Scientist: The target is a ParB/Sulfiredoxin domain-containing protein from Halomonas, and its site mixes greasy side chains with histidines, amides and charges. How does a minibinder cover the first kind while satisfying the rest?

Target sequence: MSVTRYKRIAPQKLHLSPDISPPVRRHLMGSQPLLQNIEHLDQTAIVAAIAMAPPIAYLSESKNLYYCIGNFRSLVLAQHVPDNVSITIALIEPPKKSHIDEICMKNSLLHDMAFGKETKSLPKAMLEAKKLVDARHPDLIASIAPTLKKKIHFLEAMGFNRRIQ

Starting binder: SSDDSDGHPLSVVGRRILYILRQASRSDPGDANDFAEETLFFAYILPNSLSPDEVRRLIRKVRRLKKISSADRRQLLRELRRILRRKERA

Backbone model:
């Protein structure tokens, strides 16, 4: 699977591929983001996050829609972007329909294996990162997520123990 | 102001998912089912981004969705009602 180019599109043009089978779709439904409510993120941060990991999509010329088969977390983020704001996608050649389930499962597993973080140490690591950012760039957290500037709200939004130090 | 919209403003997510469902009603039956299934996908994966009222609005629209079979419509309604019950218990 090879990205041919990056393209900016309107979010309403981006859809989940209809060729993903029900079992694979159910698997994708079970994935939970760390941030429990995406609406904590400012719109510009959402658009930036999508650009960091663009939805992997192919064009259906007959329907004039882009069908996503990878980076599903960014597909989910895209549902929070208003129609008049463009998002970045990673455009691929249309795969064979019979390969779409394999591609989706491979991408899902590789994402977790290669980019997943060890969960036991994550709360303290993220709090330490927040402390470093606040010391050097005191407005940065608020620019990404205006409601999460305070430590307690930051920890709560990700389901962490809000009393850690 | 249309009272058919049932009052409160929709969230960005609510408007987007209702837009997807409107595409189902405008499509040939095969495509209609694809959009209806996509609606369910986002309702499941975005439980915190839809209000109970937005889920109720989805349920009302699906009841009137004649482009999909009544068996598929019943199954979709069953799943959306399960989502609604979960949200109302939270």
């Amino acid at each position: 699977m090879s990205v041919t180019r990056y393209k900016r599109i309107a979010p309403q043009k981006l859809h989940l591929s209809p060729d993903i089978s029900p079992p694979v779709r159910r698997h994708l439904m079970g994935s939970q983001p760390l941030l429990q409510n995406i609406e904590h993120l400012d719109q510009t941060a959402i658009v930036a996050a999508i650009a960091m990991a663009p939805p992997i999509a192919y064009l259906s010329e007959s329907k004039n829609l882009y069908y996503c088969i990878g980076n599903f977390r960014s597909l989910v983020l895209a549902q929070h972007v208003p129609d008049n704001v463009s998002i970045t996608i990673a455009l691929i050649e249309p795969p064979k329909k019979s390969h779409i389930d394999e591609i989706c499962m491979k991408n899902s597993l590789l994402h977790d294996m290669a980019f997943g973080k060890e969960t036991k140490s994550l709360p303290k690591a993220m709090l330490e990162a927040k402390k470093l950012v606040d010391a050097r760039h005191p407005d940065l957290i608020a620019s990404i997520a205006p409601t999460l500037k305070k430590k307690i709200h930051f920890l709560e939004a990700m389901g962490f123990n809000r009393r850690i130090q | 102001s249309s009272d058919d919209s049932d009052g409160h403003p929709l969230s960005v997510v609510g408007r987007r998912i209702l837009y997807i469902l409107r595409q189902a009603s405008r499509s040939d039956p095969g495509d209609a089912n694809d959009f209806a299934e996509e609606t369910l996908f986002f309702a499941y994966i975005l439980p915190n981004s839809l209000s109970p009222d937005e889920v109720r609005r989805l349920i009302r629209k699906v009841r009137r969705l004649k482009k999909i079979s009544s068996a598929d419509r019943r199954q979709l309604l069953r799943e959306l009602r399960r989502i609604l019950r979960r949200k109302e218990r939270a």

Colleague: The binder's helix 1 lies against target P11, Q12 and H80 to D83, while helix 2 runs across target H15, L16, M29 and V76. The structures are predictions, and every effect on binding is computed rather than measured.

Scientist: Trial 1 puts Y19H, E38D and I45L into the binder. What happens?

Colleague: The modelled interaction gets much weaker, with no reliable pose. In helix 2, E38 hydrogen-bonds to target H15 and the L16 backbone, which a shorter aspartate may not reach. Y19's packing on target Q12 and I45's on V76 are also at stake.

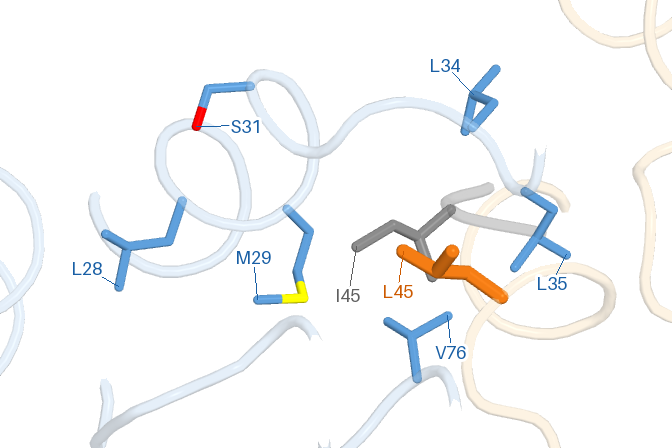
I45L near target M29 and V76, with the old side chain gray, the new orange and target residues blue. Dashes in these pictures mark polar contacts in a single prediction; the description keeps to bonds found in a majority of the models.

Scientist: Trial 2: V12L, F41I and L46F?

Colleague: They underperform in silico. F41, in helix 2, covers target L16, R25, L28 and M29; the smaller isoleucine loses both leucines, a plausible cost. Binder L12 loses target V81, and Y44 loses M29, while F46 keeps the old partners.

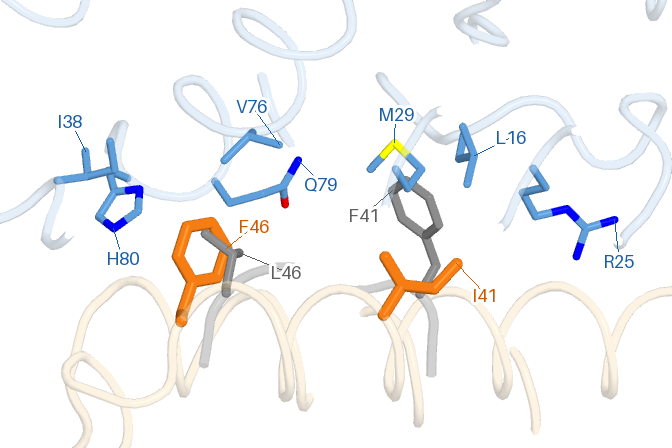
F41I and L46F with target L16, R25, M29, V76 and H80.

Scientist: Trial 3: V13I, D31M and E38Y?

Colleague: Strongly disfavored by the calculation, and the placement becomes uncertain. Methionine cannot keep D31's salt bridge to target K63, and tyrosine replaces E38's hydrogen-bonding carboxylate. V13I enlarges a contact residue facing target H80.

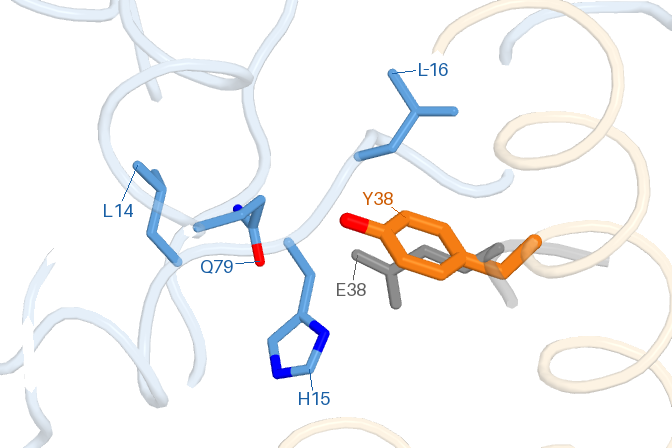
E38Y laid onto the earlier pose, with target H15 and L16.

Scientist: Trial 4: I20M, E38R and I45E?

Colleague: They are expected to hurt badly, and no dependable pose emerges. Arginine swaps E38's hydrogen-bond acceptor for a donor, and E45 would bring charge to hydrophobic target V76. I20 is only a marginal contact beforehand.

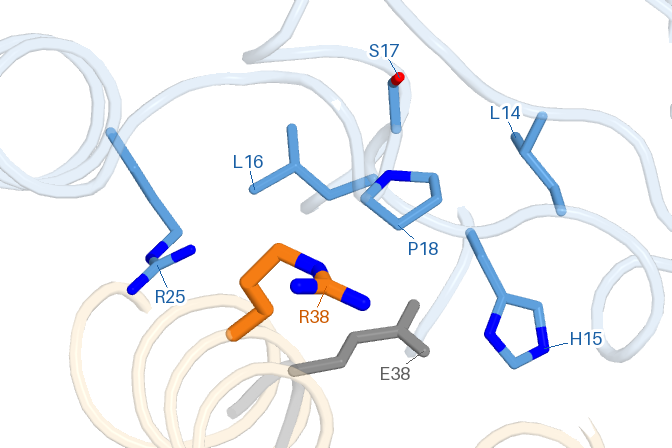
E38R with target H15, L16 and R25.

Scientist: Trial 5: R16H, I20F and F41M?

Colleague: These are expected to reduce affinity sharply, leaving the pose unresolved. From helix 1, R16 bonds to the target's A78 and V81 backbone and pairs with D83. Histidine probably cannot span that network, though F41's ring also disappears.

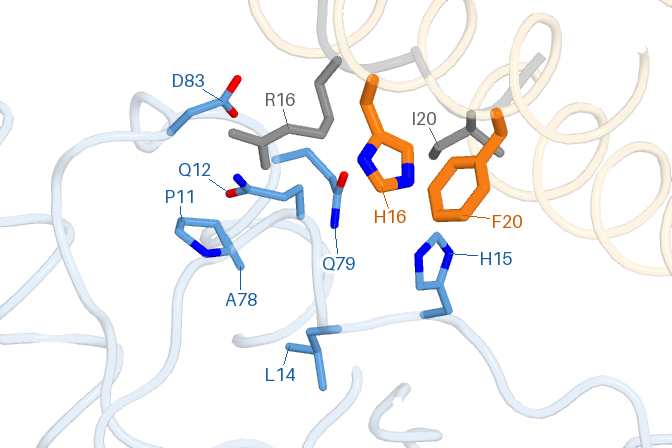
R16H and I20F laid onto the earlier pose, with target H15, A78 and D83.

Scientist: Trial 6: I20V, D31L and L40A?

Colleague: They underperform severely in silico, without a settled pose. I20 and L40 only graze the target, so I suspect the removal of D31's charge beside target K63.

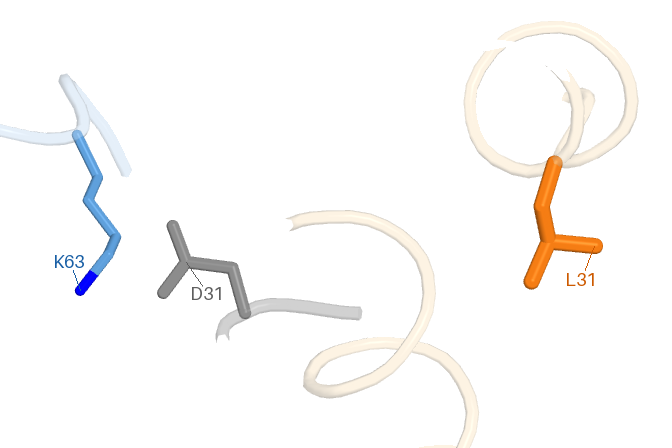
D31L laid onto the earlier pose, with target K63.

Scientist: Trial 7: P9H, V12I and E38D?

Colleague: Heavily disfavored by the calculation, with no trustworthy placement. Loop residue P9 has no steady contact, and V12I is a modest change beside target H80. That points again, tentatively, to shortening E38.

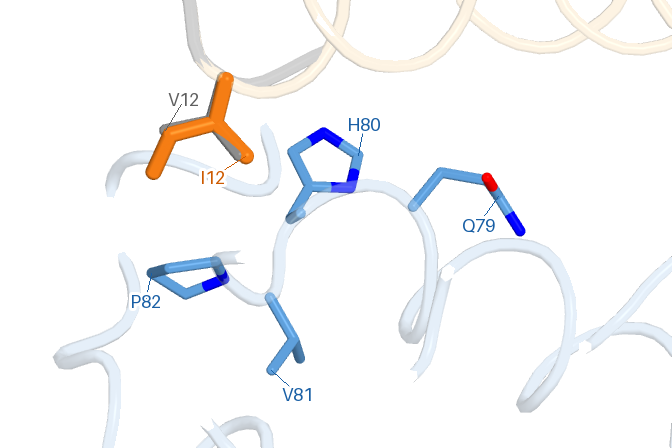
V12I with target H80, V81 and P82.

Scientist: Trial 8: D3E, I45S and P52I?

Colleague: They outperform in silico, making this the incumbent. The smaller S45 still meets target V76, and binder S49 gains packing on H80, perhaps because helix 2 settles differently. Positions 3, in a loop, and 52, in helix 3, make no steady contact, so the cause is unclear.

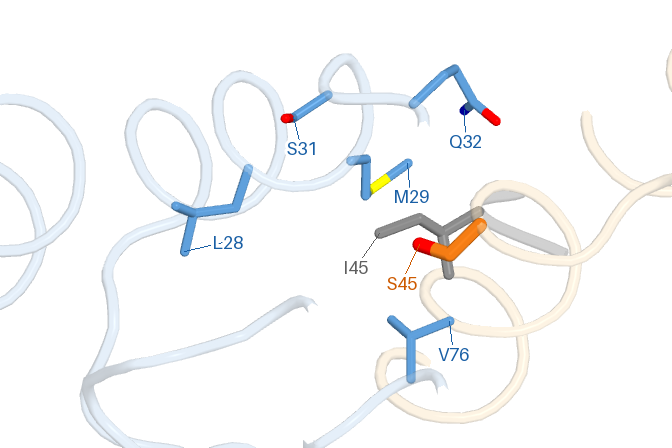
I45S with target L28, M29 and V76.

Scientist: Trial 9: F35V, F41Y and N48D?

Colleague: The modelled interaction gets far weaker and the pose doubtful. Valine removes the ring lying on target H15 and L65. Y41 would bring a hydroxyl to a greasy patch, and aspartate lacks the amide with which N48 can donate to the target's Q36 backbone.

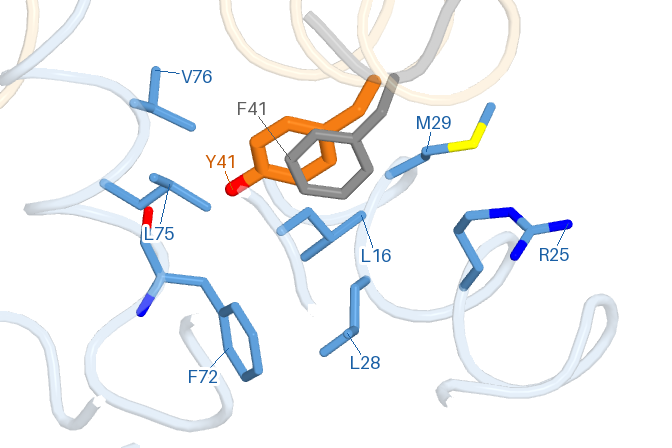
F41Y laid onto the earlier pose, with target L16, L28 and M29.

Scientist: Trial 10: E37F, E38A and P47R?

Colleague: They are expected to hurt. F37 touches target R25 without the salt bridge, A38 abandons H15 and L16, and R47 merely brushes Q32. Binder S49 trades target H80 for E39, and binder E79 pairs with target R26, apparently without making up the loss.

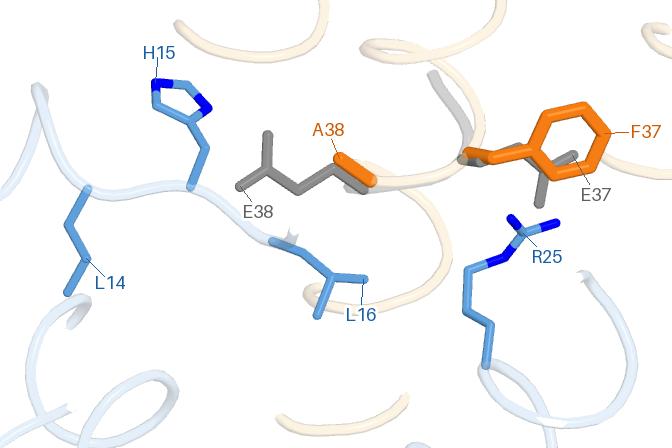
E38A and E37F with target H15, L16 and R25.

Scientist: Trial 11: I20V, F41Y and Y44R?

Colleague: Disfavored by the calculation, although the contacts hardly show why. Y41 keeps its partners and adds target V76, R44 retains M29 and the backbone bond to Q32, and V20 stays peripheral. Burying a hydroxyl might be costly.

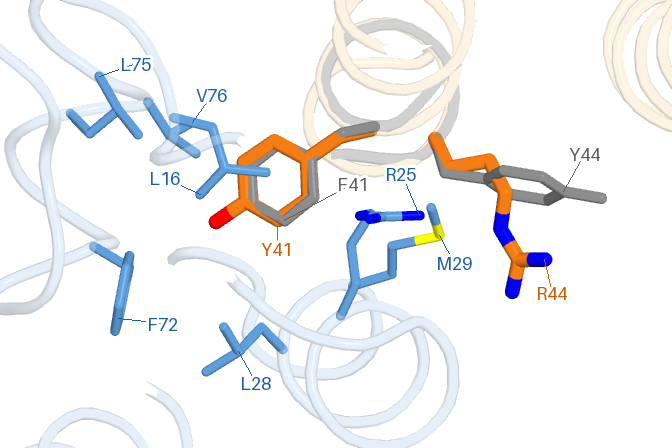
F41Y and Y44R with target L16, L28, M29 and V76.

Scientist: Trial 12: F41Y, F42S and S49M?

Colleague: They are expected to reduce affinity greatly, and no convincing pose remains. Besides the hydroxyl at 41, serine removes F42's cover over target L75, V76 and Q79, while methionine cannot reproduce S49's hydrogen bond to H80.

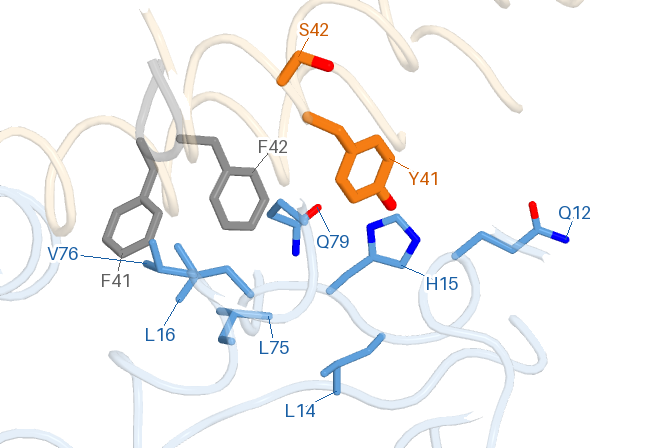
F41Y and F42S laid onto the earlier pose, with target L16, L75, V76 and Q79.

Scientist: Trial 13: R16K, Y19F and F41I?

Colleague: They underperform drastically in silico, with the placement unsure. Lysine keeps R16's charge but lacks its branched array of donors, which may matter at the target backbone. F41 shrinks too, while Y19 only skims target Q12 beforehand.

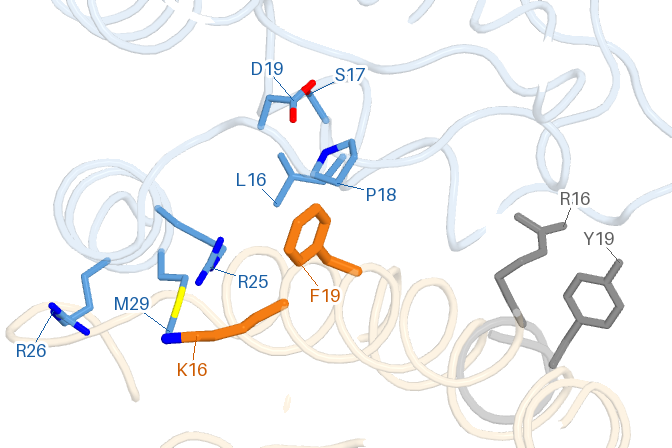
R16K and Y19F laid onto the earlier pose, with target L16, P18 and R25.

Scientist: Trial 14: V12T, V13P and Q23L?

Colleague: The modelled interaction gets stronger, and these join the incumbent. In helix 1, T12 keeps target H80 and exchanges P82 for V81, P13 adds Q79 alongside H80, and L23 grazes H15. Proline often suits a helix's first turn, but no mutation is tested alone.

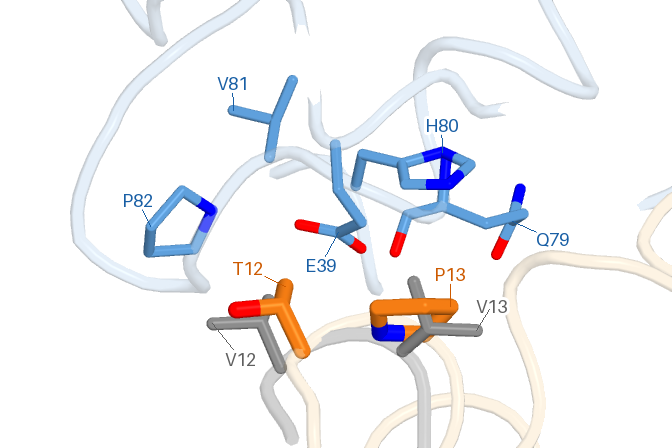
V12T and V13P with target Q79, H80 and V81.

Scientist: Trial 15: L40Y, S45T and P47Y?

Colleague: They are expected to enhance affinity and are carried forward. Threonine adds a methyl, and T45 reaches target M29 as well as V76. Y40 keeps M29, Y47 has no steady contact, and P13 loses Q79. Fuller coverage of the methionine may explain the gain.

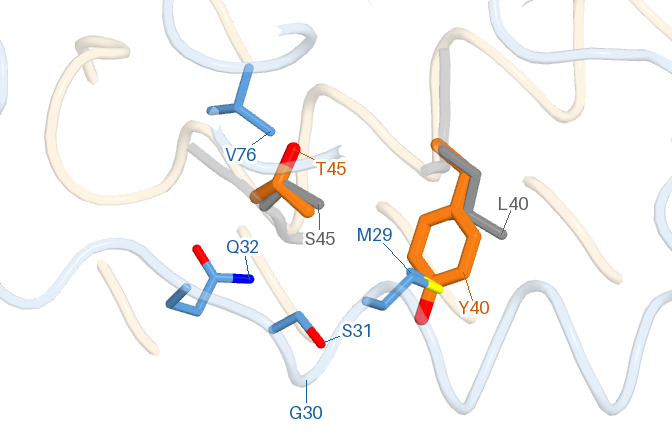
S45T and L40Y with target M29 and V76.

Scientist: Trial 16: R16M, F41Q and L46N?

Colleague: Strongly disfavored by the calculation, with no credible pose. Methionine cannot supply R16's polar bonds, and amides replace the hydrophobic side chains over target L16, L28, M29 and V76. Any of these could contribute.

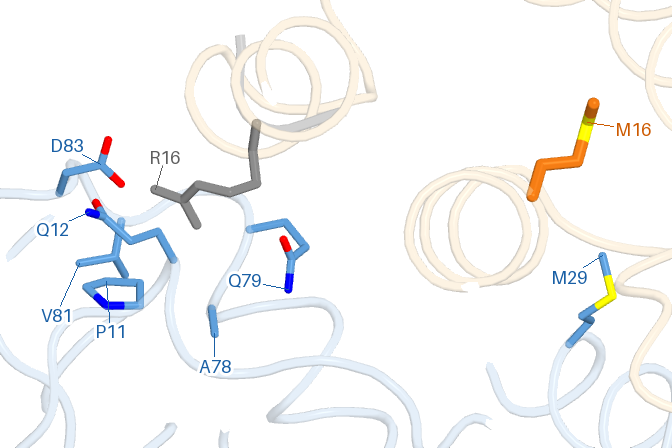
R16M laid onto the earlier pose, with target A78, V81 and D83.

Scientist: Trial 17: E38T, Y44G and S70A?

Colleague: The modelled interaction gets much weaker. T38 loses the hydrogen bonds and scarcely reaches target H15 and L16, while G44 gives up M29 and may loosen helix 2. Position 70, in helix 4, has no steady contact either way.

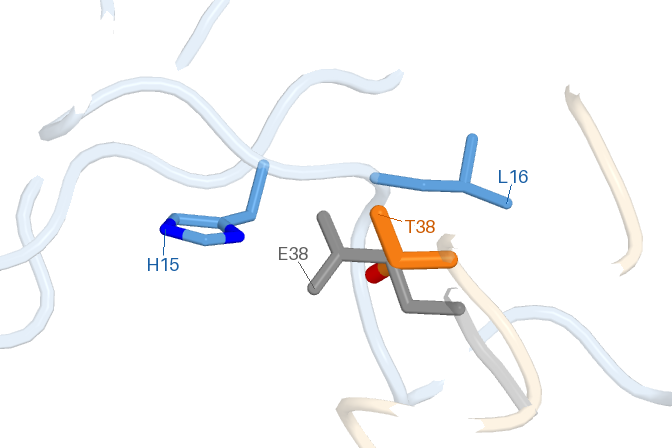
E38T with target H15 and L16.

Scientist: Which design comes out best overall?

Colleague: The incumbent from trial 15, which far outperforms the start in silico and has a confidently predicted interface. It carries D3E, V12T, V13P, Q23L, L40Y, I45T, P47Y and P52I.

Final binder: SSEDSDGHPLSTPGRRILYILRLASRSDPGDANDFAEETYFFAYTLYNSLSIDEVRRLIRKVRRLKKISSADRRQLLRELRRILRRKERA

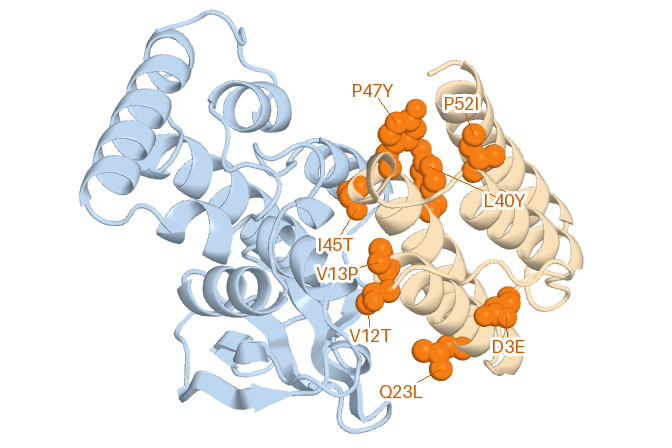
The final complex, target pale blue and binder pale orange, with side chains that differ from the start as orange spheres.

Scientist: So what does this target want?

Colleague: The predictions favor arginine at binder 16 for the target's backbone and D83, and glutamate at 38 for target H15 and the L16 backbone. They favor phenylalanine at 41 over the target's L16, L28 and M29 patch, supported by F35, F42 and L46. Binder D31 and E37 pair with target K63 and R25, while N48 and S49 add hydrogen bonds.

The favored design also sets compact T12 and P13 against target H80, and surrounds target M29 with Y40, Y44 and a small threonine at 45. Avoid replacing R16, E38 or F41, even conservatively, or stripping the charge from D31. Every variant doing so underperforms in silico, though each carries other mutations, so the role of any single position remains an inference.